Designing a minibinder for glycine cleavage system H protein

The binder covers an acidic loop and the adjoining helix near the C-terminus of its target, glycine cleavage system H protein from the Terrabacteria group. Leucine and alanine offer nonpolar footholds among the charges.

Target sequence: MTEIPDDVLCTSDHLWIRHGNGDRVRLGVTSALLDQFGPVESLSLPDDGEDVVSGDCCGDVEFSARTWEIISPVAGEVVAVNPAADADQVEADPWGDGWLFDVRLSGPEELDELLDPDEYLASVGEVPLK

Starting binder, 70 residues: HSQVERARRALQIMLDYIRKNPKKRTPTKLKVLVQMLMNFIANAEAYSEEKRELIVRVGERRAAKLLAQQ

Computed backbone of the complex, before any changes:
Amino acid sequence: MTEIPDDVLCTSDHLWIRHGNGDRVRLGVTSALLDQFGPVESLSLPDDGEDVVSGDCCGDVEFSARTWEIISPVAGEVVAVNPAADADQVEADPWGDGWLFDVRLSGPEELDELLDPDEYLASVGEVPLK
Amino acid sequence: HSQVERARRALQIMLDYIRKNPKKRTPTKLKVLVQMLMNFIANAEAYSEEKRELIVRVGERRAAKLLAQQ
């Protein structure tokens, strides 16, 4: 069974979200994304101070075979971008030090539609055996 | 049979919730779980036992939360 931190929420697009102080959340990519597409080659992240809109592209992750768009799962303002984030850090610790950026949420309801770890595991990335 | 029947019950509860709330936008989470249960019911034999039980338990947990809201 794939192990996922129990303090995150996830999306079906393989992002994780960790709630911080107040209305601030941290975003990153799940290890399942990396398992599916292989090594990260580069990242394009939003700028500190930029607004993100739920459902809109706000960056991308480049893999050898394709570019994977980061579709923001939440609306808000970017308040930090990981200064150490690069292909190596994301690969080494996608759930922790490989985090991408923090958002100050437009409202607490932005988290209402996110999956808990069990829901993510049950519903996402499932390919029938055989 | 038991896992598929449990999944059908959970799915029905979710669909009933959606039907009873026609003016509310269906949460994306609920849509994801409905699709998960429909996929499972359509071809349960294709899943590993571990995955089957996870799917059913997750579906039942969400269904129970919806019933508690009524």
């Amino acid at each position: 069974m794939t192990e996922i931190p129990d303090d995150v929420l996830c999306t079906s697009d393989h992002l994780w979200i960790r709630h911080g102080n107040g209305d601030r959340v941290r975003l990153g990519v799940t290890s399942a994304l990396l398992d599916q597409f292989g090594p990260v080659e580069s990242l394009s992240l939003p700028d500190d101070g930029e607004d993100v809109v739920s459902g809109d592209c706000c960056g991308d992750v480049e893999f050898s075979a394709r570019t994977w768009e980061i579709i923001s799962p939440v609306a808000g303002e970017v308040v930090a971008v990981n200064p150490a984030a690069d292909a190596d850090q994301v690969e080494a610790d996608p759930w922790g030090d490989g985090w991408l950026f923090d958002v100050r949420l437009s409202g607490p309801e932005e988290l209402d539609e996110l999956l808990d770890p069990d829901e993510y595991l049950a519903s996402v990335g499932e390919v029938p055996l055989k | 049979h038991s896992q598929v029947e449990r999944a059908r019950r959970a799915l029905q509860i979710m669909l009933d919730y959606i039907r009873k709330n026609p003016k509310k936008r269906t949460p994306t989470k609920l849509k994801v779980l409905v699709q998960m249960l429909m996929n499972f019911i359509a071809n349960a034999e294709a899943y590993s036992e571990e995955k089957r039980e996870l799917i059913v338990r997750v579906g039942e947990r969400r269904a129970a939360k919806l019933l508690a809201q009524q």

The binder's helices 2 and 3 lie across target residues Glu113 to Ser123 and also reach the target's Met1. Every structure and effect on binding here is a computed prediction, not a measurement. Each round makes substitutions in the current lead, the best binder so far; the contact partners named belong to the target.

1. Problem: Binder loop residue Tyr47 grazes target Glu126. What is the predicted effect of Tyr47Ser on binding? Solution: Strongly unfavourable, so the starting design stays. No reliable pose emerges, a loss that so light a contact does not explain.

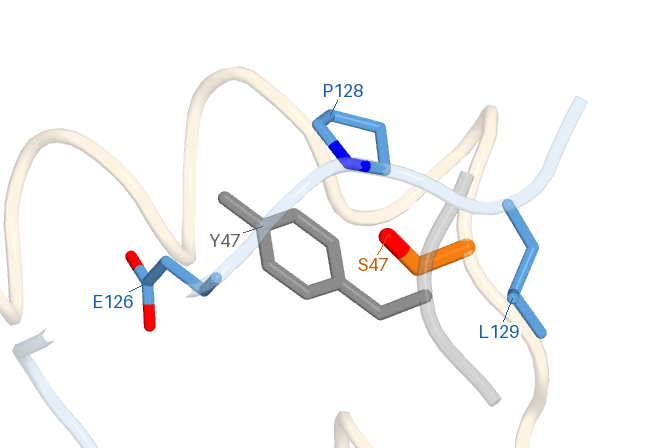
Tyr47Ser laid onto the earlier pose, with the old side chain gray, the new one orange, and target Glu126, Pro128 and Leu129 blue. In every panel, a dashed line is a polar contact in that particular model; the description keeps to bonds found in a majority of the models.

2. Problem: Lys29, on binder helix 2, rests against target Glu113, hydrogen-bonds to the Leu114 backbone and forms a salt bridge with Glu119. Would Lys29Ile make the complex more or less stable? Solution: Far less stable, by prediction, with no dependable pose. Isoleucine probably fails because it can supply neither polar interaction.

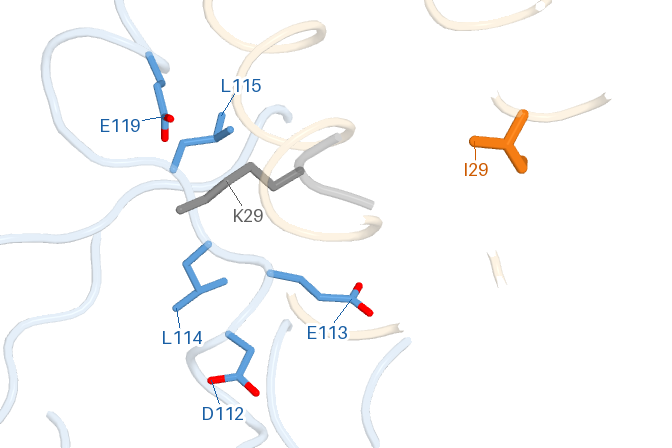
Lys29Ile laid onto the earlier pose, beside target Glu113, Leu114 and Glu119.

3. Problem: Leu33, on binder helix 2, leans on target Glu119. Is the binder worse after Leu33Phe? Solution: No, it is predicted to bind better and becomes the current lead. Phenylalanine touches Leu115 as well as Glu119, suggesting that the ring covers more nonpolar surface. Polar contacts also shift, with binder Arg61 replacing Arg62 as a partner of Glu119.

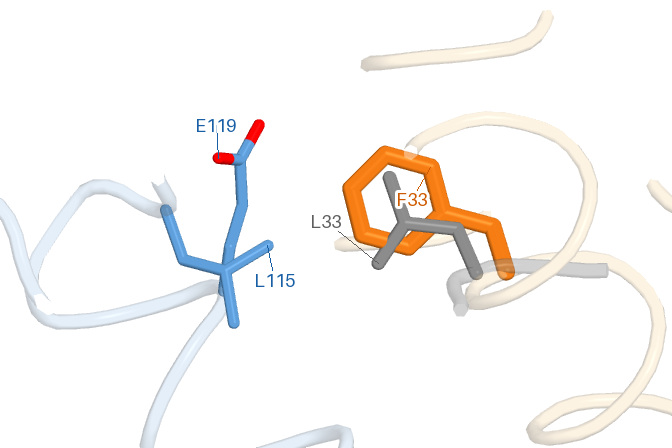
Leu33Phe with target Leu115 and Glu119.

4. Problem: On binder helix 2, Thr28 makes a backbone hydrogen bond to target Glu113, while Lys29 engages Glu113, Leu114, Leu115 and Glu119. Would the Thr28Lys/Lys29Tyr variant lose grip? Solution: No, its modelled grip stays about the same, and the lead is unchanged. Tyr29 touches only Glu113, but salt bridges from binder Lys28 to target Asp13 and from binder Arg62 to Glu119 may compensate.

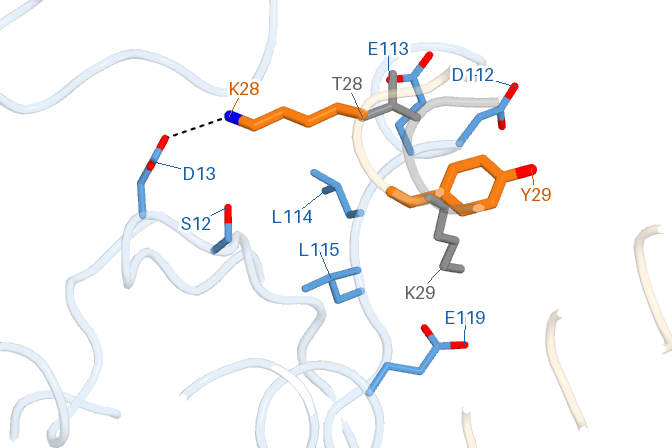
Thr28Lys/Lys29Tyr with target Asp13, Glu113 and Glu119.

5. Problem: On binder helix 3, Lys51 hydrogen-bonds to the backbone of target Leu121 and Val124 and touches Ala122; Leu54 covers Asp118, Leu121 and Ala122. How does Lys51Ser/Leu54Tyr affect binding? Solution: Predicted binding suffers greatly, and the pair is dropped. The pose is uncertain. Serine may be too short or tyrosine too bulky, but their effects cannot be separated.

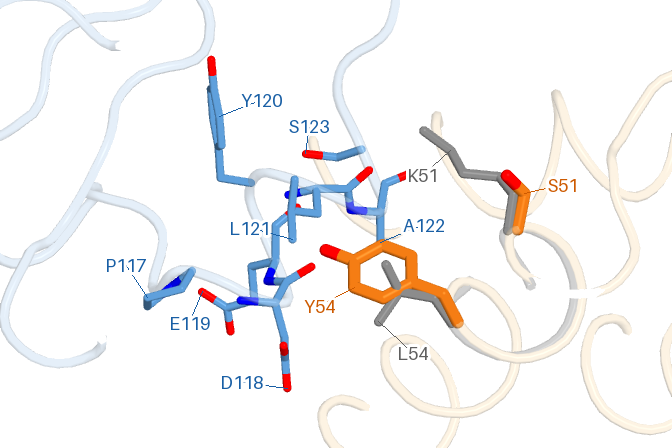
Lys51Ser/Leu54Tyr laid onto the earlier pose, beside target Asp118, Leu121 and Ala122.

6. Problem: Binder Lys29 holds the target's loop and Glu119, Val32 on helix 2 brushes Ser123, and Leu54 sits on the target's helix. Would Lys29Arg/Val32Leu/Leu54Val make the complex more or less stable? Solution: Much less stable in the model, so the lead stands. No clear pose forms. Each residue keeps its chemical class, which suggests that shape matters at one or more of these positions.

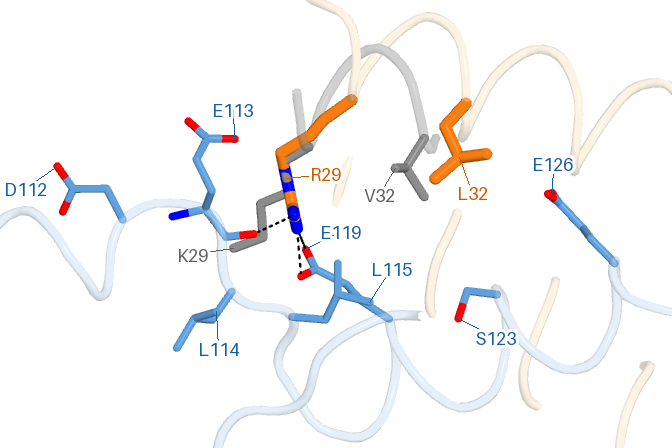
Lys29Arg/Val32Leu with target Glu113, Glu119 and Ser123.

7. Problem: Binder Lys29 pairs with target Glu119 and lies beside Glu113. Is the binder worse after Lys29Glu? Solution: Yes, it is predicted to bind far worse and is discarded. It finds no settled pose, plausibly because the acidic patch repels the new carboxylate.

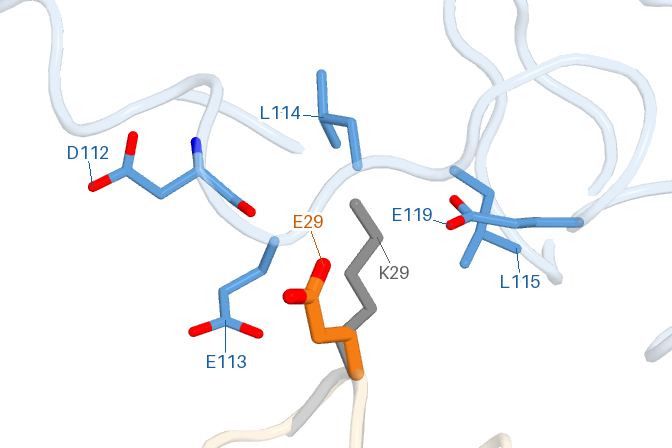
Lys29Glu laid onto the earlier pose, beside target Asp112, Glu113 and Glu119.

8. Problem: Pro27, in the binder loop before helix 2, just reaches target Glu113. Would the Pro27Val variant lose grip? Solution: Yes, its predicted grip loosens, so proline stays. Valine makes no lasting contact, and binder Thr28 and Lys51 lose their hydrogen bonds to Glu113 and Val124, respectively. Proline's rigidity may help position the helix.

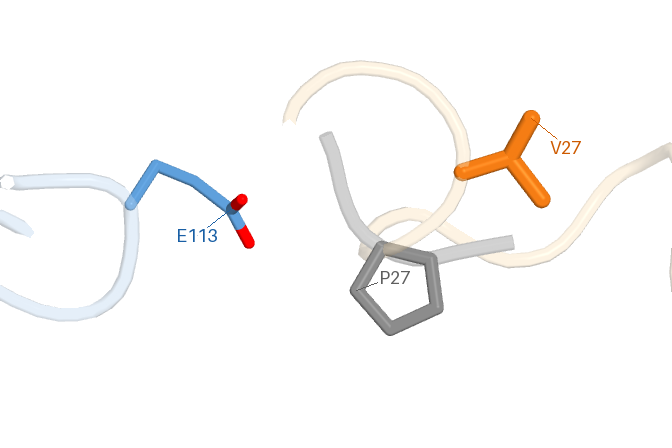
Pro27Val with target Glu113.

9. Problem: Glu50, on binder helix 3, lies against target Met1. What does Glu50Phe do to binding? Solution: The computed effect is strongly unfavourable, and glutamate is kept. The variant cannot be placed reliably, and the original contact does not reveal why.

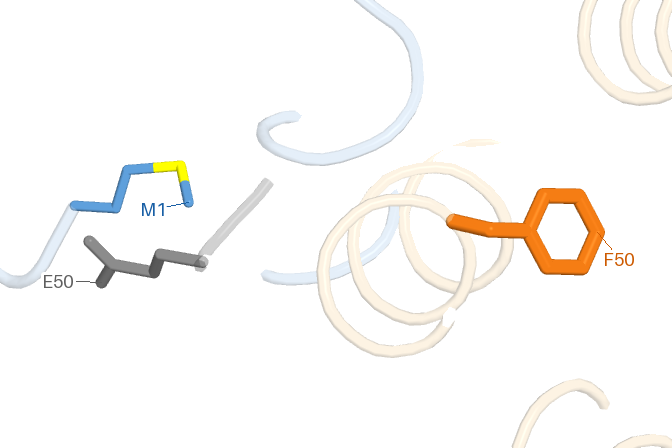
Glu50Phe laid onto the earlier pose, beside target Met1.

10. Problem: Binder Lys51 and Leu54 both meet target Leu121 and Ala122. Would Lys51Ile/Leu54Phe make the complex more or less stable? Solution: Less stable, by prediction, so neither is retained. The binder moves, putting Ile51 on target Asp23 and Phe54 on Gly22, Asp23, Leu105, Gly107 and Pro108. Lost hydrogen bonds or added bulk may disfavour the original site.

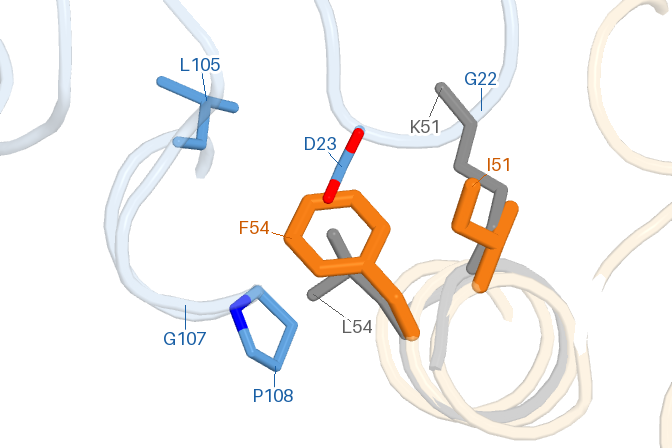
Lys51Ile/Leu54Phe near target Asp23, Leu105 and Pro108, with the old binder laid onto the new pose.

11. Problem: On binder helix 3, Lys51 bonds to the target's backbone, and Val58 nestles against Asp118, Glu119 and Ala122. Is the binder worse after Lys51Phe/Val58Asn? Solution: Yes, predicted binding is weaker, and the lead stands. In a changed pose, Phe51 meets target Asp23 and Ser106 through Pro108, while Asn58 touches Pro108 and hydrogen-bonds to Asp112. These contacts apparently do not repay those surrendered.

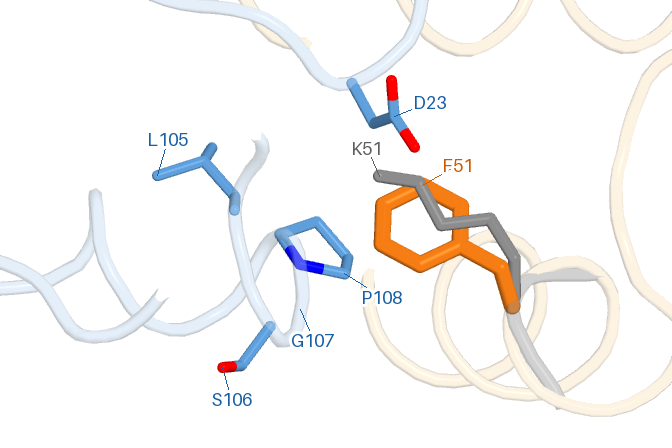
Lys51Phe near target Asp23, Ser106 and Pro108, with the old binder laid onto the new pose.

12. Problem: Met36, on binder helix 2, covers target Ala122 and Ser123; on helix 3, Lys51 bonds to the target's backbone and Arg61 pairs with Asp116 and Glu119. How does Met36Glu/Lys51Met/Arg61Met affect binding? Solution: Modelled binding suffers badly, and all three are dropped. The binder shifts, with Glu36 on target His19, Met51 on Asp23 and Gly107, and Met61 lacking a steady partner. A more negative binder face probably suits the acidic site poorly.

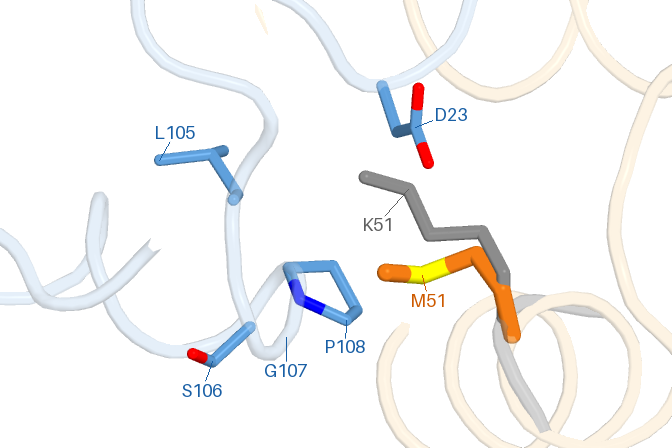
Lys51Met near target Asp23 and Gly107, with the old binder laid onto the new pose.

13. Problem: Binder Phe33 rests on target Leu115 and Glu119. Would Phe33Tyr make the complex more or less stable? Solution: Far less stable in the prediction, so phenylalanine stays. Tyrosine keeps both partners and adds a hydrogen bond to Glu119, so the contacts do not explain the result. Stripping water from the hydroxyl is one possible cost.

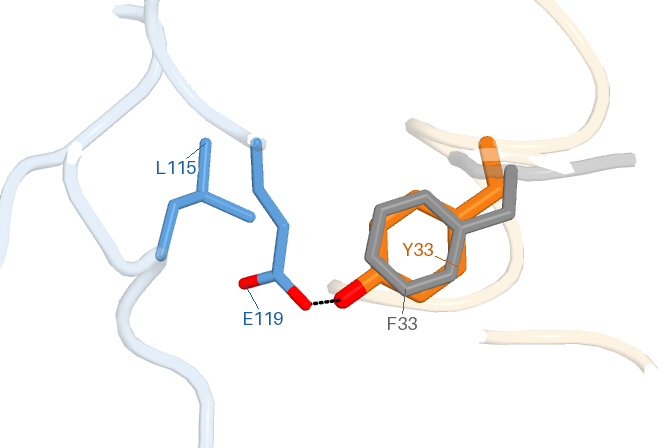
Phe33Tyr with target Leu115 and Glu119.

14. Problem: Binder Pro27 skims target Glu113, and Phe33 covers Leu115 and Glu119. Would the Pro27Arg/Phe33Tyr variant lose grip? Solution: Yes, its expected grip loosens sharply, and it is set aside. No convincing pose appears. Tyrosine alone is already costly, and arginine does not rescue it.

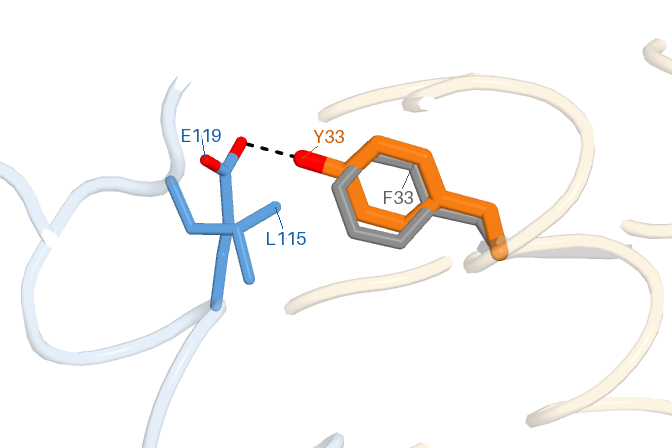
Phe33Tyr in the double variant, with target Leu115 and Glu119.

15. Problem: Binder Phe33 contacts target Leu115 and Glu119, while Arg61 bridges Asp116 and Glu119. Is the binder worse after Phe33Arg/Arg61Tyr? Solution: Yes, it is predicted to bind much worse, leaving the lead in place. The pose is unresolved, perhaps because ring packing and salt bridges are removed together.

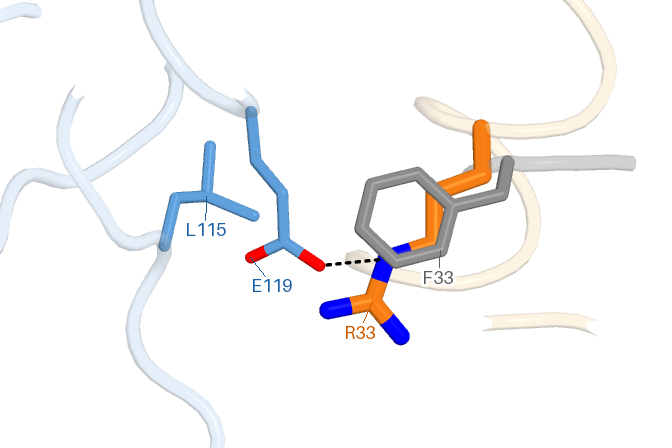
Phe33Arg with target Leu115 and Glu119.

16. Problem: Binder loop residue Arg25 grazes target Glu113, Lys29 holds the target's loop and Glu119, and Phe33 covers Leu115 and Glu119. Would the Arg25Met/Lys29Met/Phe33His variant lose grip? Solution: Yes, its computed grip loosens, and it is not kept. Met25 has no steady partner, Met29 holds only Glu113, and His33 touches and hydrogen-bonds to Glu119. Lost Leu115 packing and reduced positive charge may both contribute.

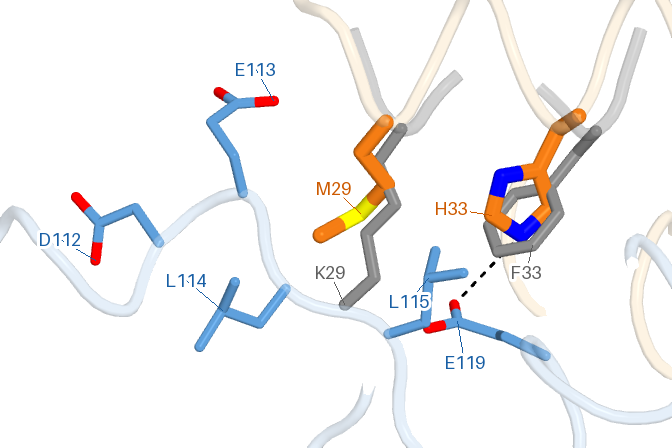
Lys29Met/Phe33His with target Glu113, Leu115 and Glu119.

17. Problem: On binder helix 2, Thr28 makes a backbone hydrogen bond to target Glu113, Val32 brushes Ser123, and Ala42 has no steady partner. What is the effect of Thr28Lys/Val32Ile/Ala42Glu? Solution: Favourable: predicted binding improves, and all three join the current lead. Lys28 keeps the backbone bond, Ile32 lightly touches target Ser12, Leu115 and Ser123, and Glu42 remains unengaged. Binder Lys29 gains a hydrogen bond to the Asp112 backbone. Fuller packing or added charge near the acidic loop may help, but no substitution can be credited alone.

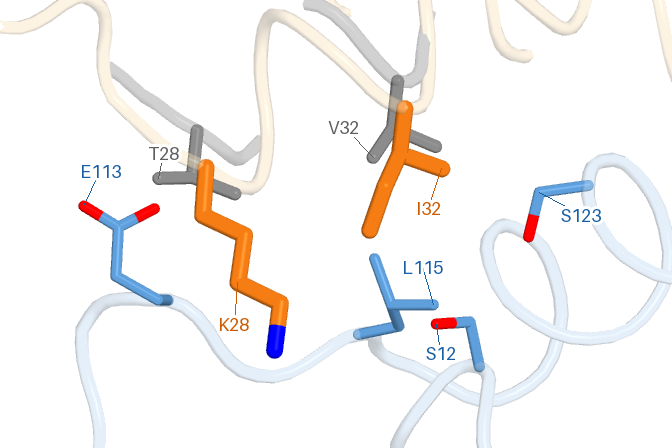
Thr28Lys/Val32Ile with target Ser12, Glu113, Leu115 and Ser123.

18. Problem: In the current lead, Lys51 bonds to the backbone of target Leu121 and touches Ala122, while Arg62, also on helix 3, pairs with Glu119. Would Lys51Gln/Arg62Asn make the complex more or less stable? Solution: More stable, by prediction, and both are kept. Gln51 only skims Glu126, and Asn62 hydrogen-bonds to Glu119. Binder Tyr47 now rests on Pro128, while Lys29 loses its Asp112 bond. The new packing may contribute, though the contacts do not clearly explain the gain.

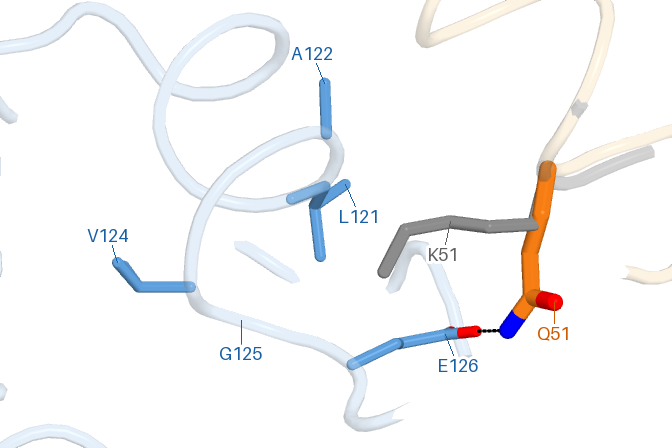
Lys51Gln with target Leu121, Ala122 and Glu126.

The best design is that of round 18, which carries Thr28Lys/Val32Ile/Leu33Phe/Ala42Glu/Lys51Gln/Arg62Asn and is predicted to bind far better than the start, with a confidently modelled interface.

Final sequence: HSQVERARRALQIMLDYIRKNPKKRTPKKLKIFVQMLMNFIENAEAYSEEQRELIVRVGERNAAKLLAQQ

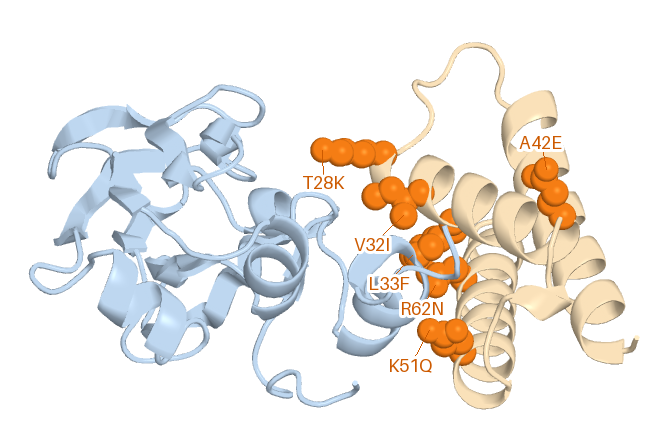
The final complex, with the target pale blue, the binder pale orange and the side chains that differ from the start as orange spheres.

Against this target, the predictions favour nonpolar packing bordered by partners for its acidic residues. On binder helix 2, they favour Lys29 for the target's loop backbone and Glu119, an unsubstituted phenyl ring at position 33 against Leu115, and Met36 over Ala122 and Ser123. On binder helix 3, aliphatic Leu54, Ile55 and Val58 surround target Ala122, Arg61 pairs with Asp116 and Glu119, and neutral polar residues serve together at 51 and 62. Binder Pro27, Tyr47 and Glu50 appear worth keeping despite their modest contacts.

The predictions disfavour glutamate or isoleucine at binder position 29 and tyrosine at 33. With less certainty, because these come only in combinations, they also disfavour other polar residues at 33, replacements for Leu54 or Arg61, and hydrophobic residues at 51, which accompany a changed pose each time they appear.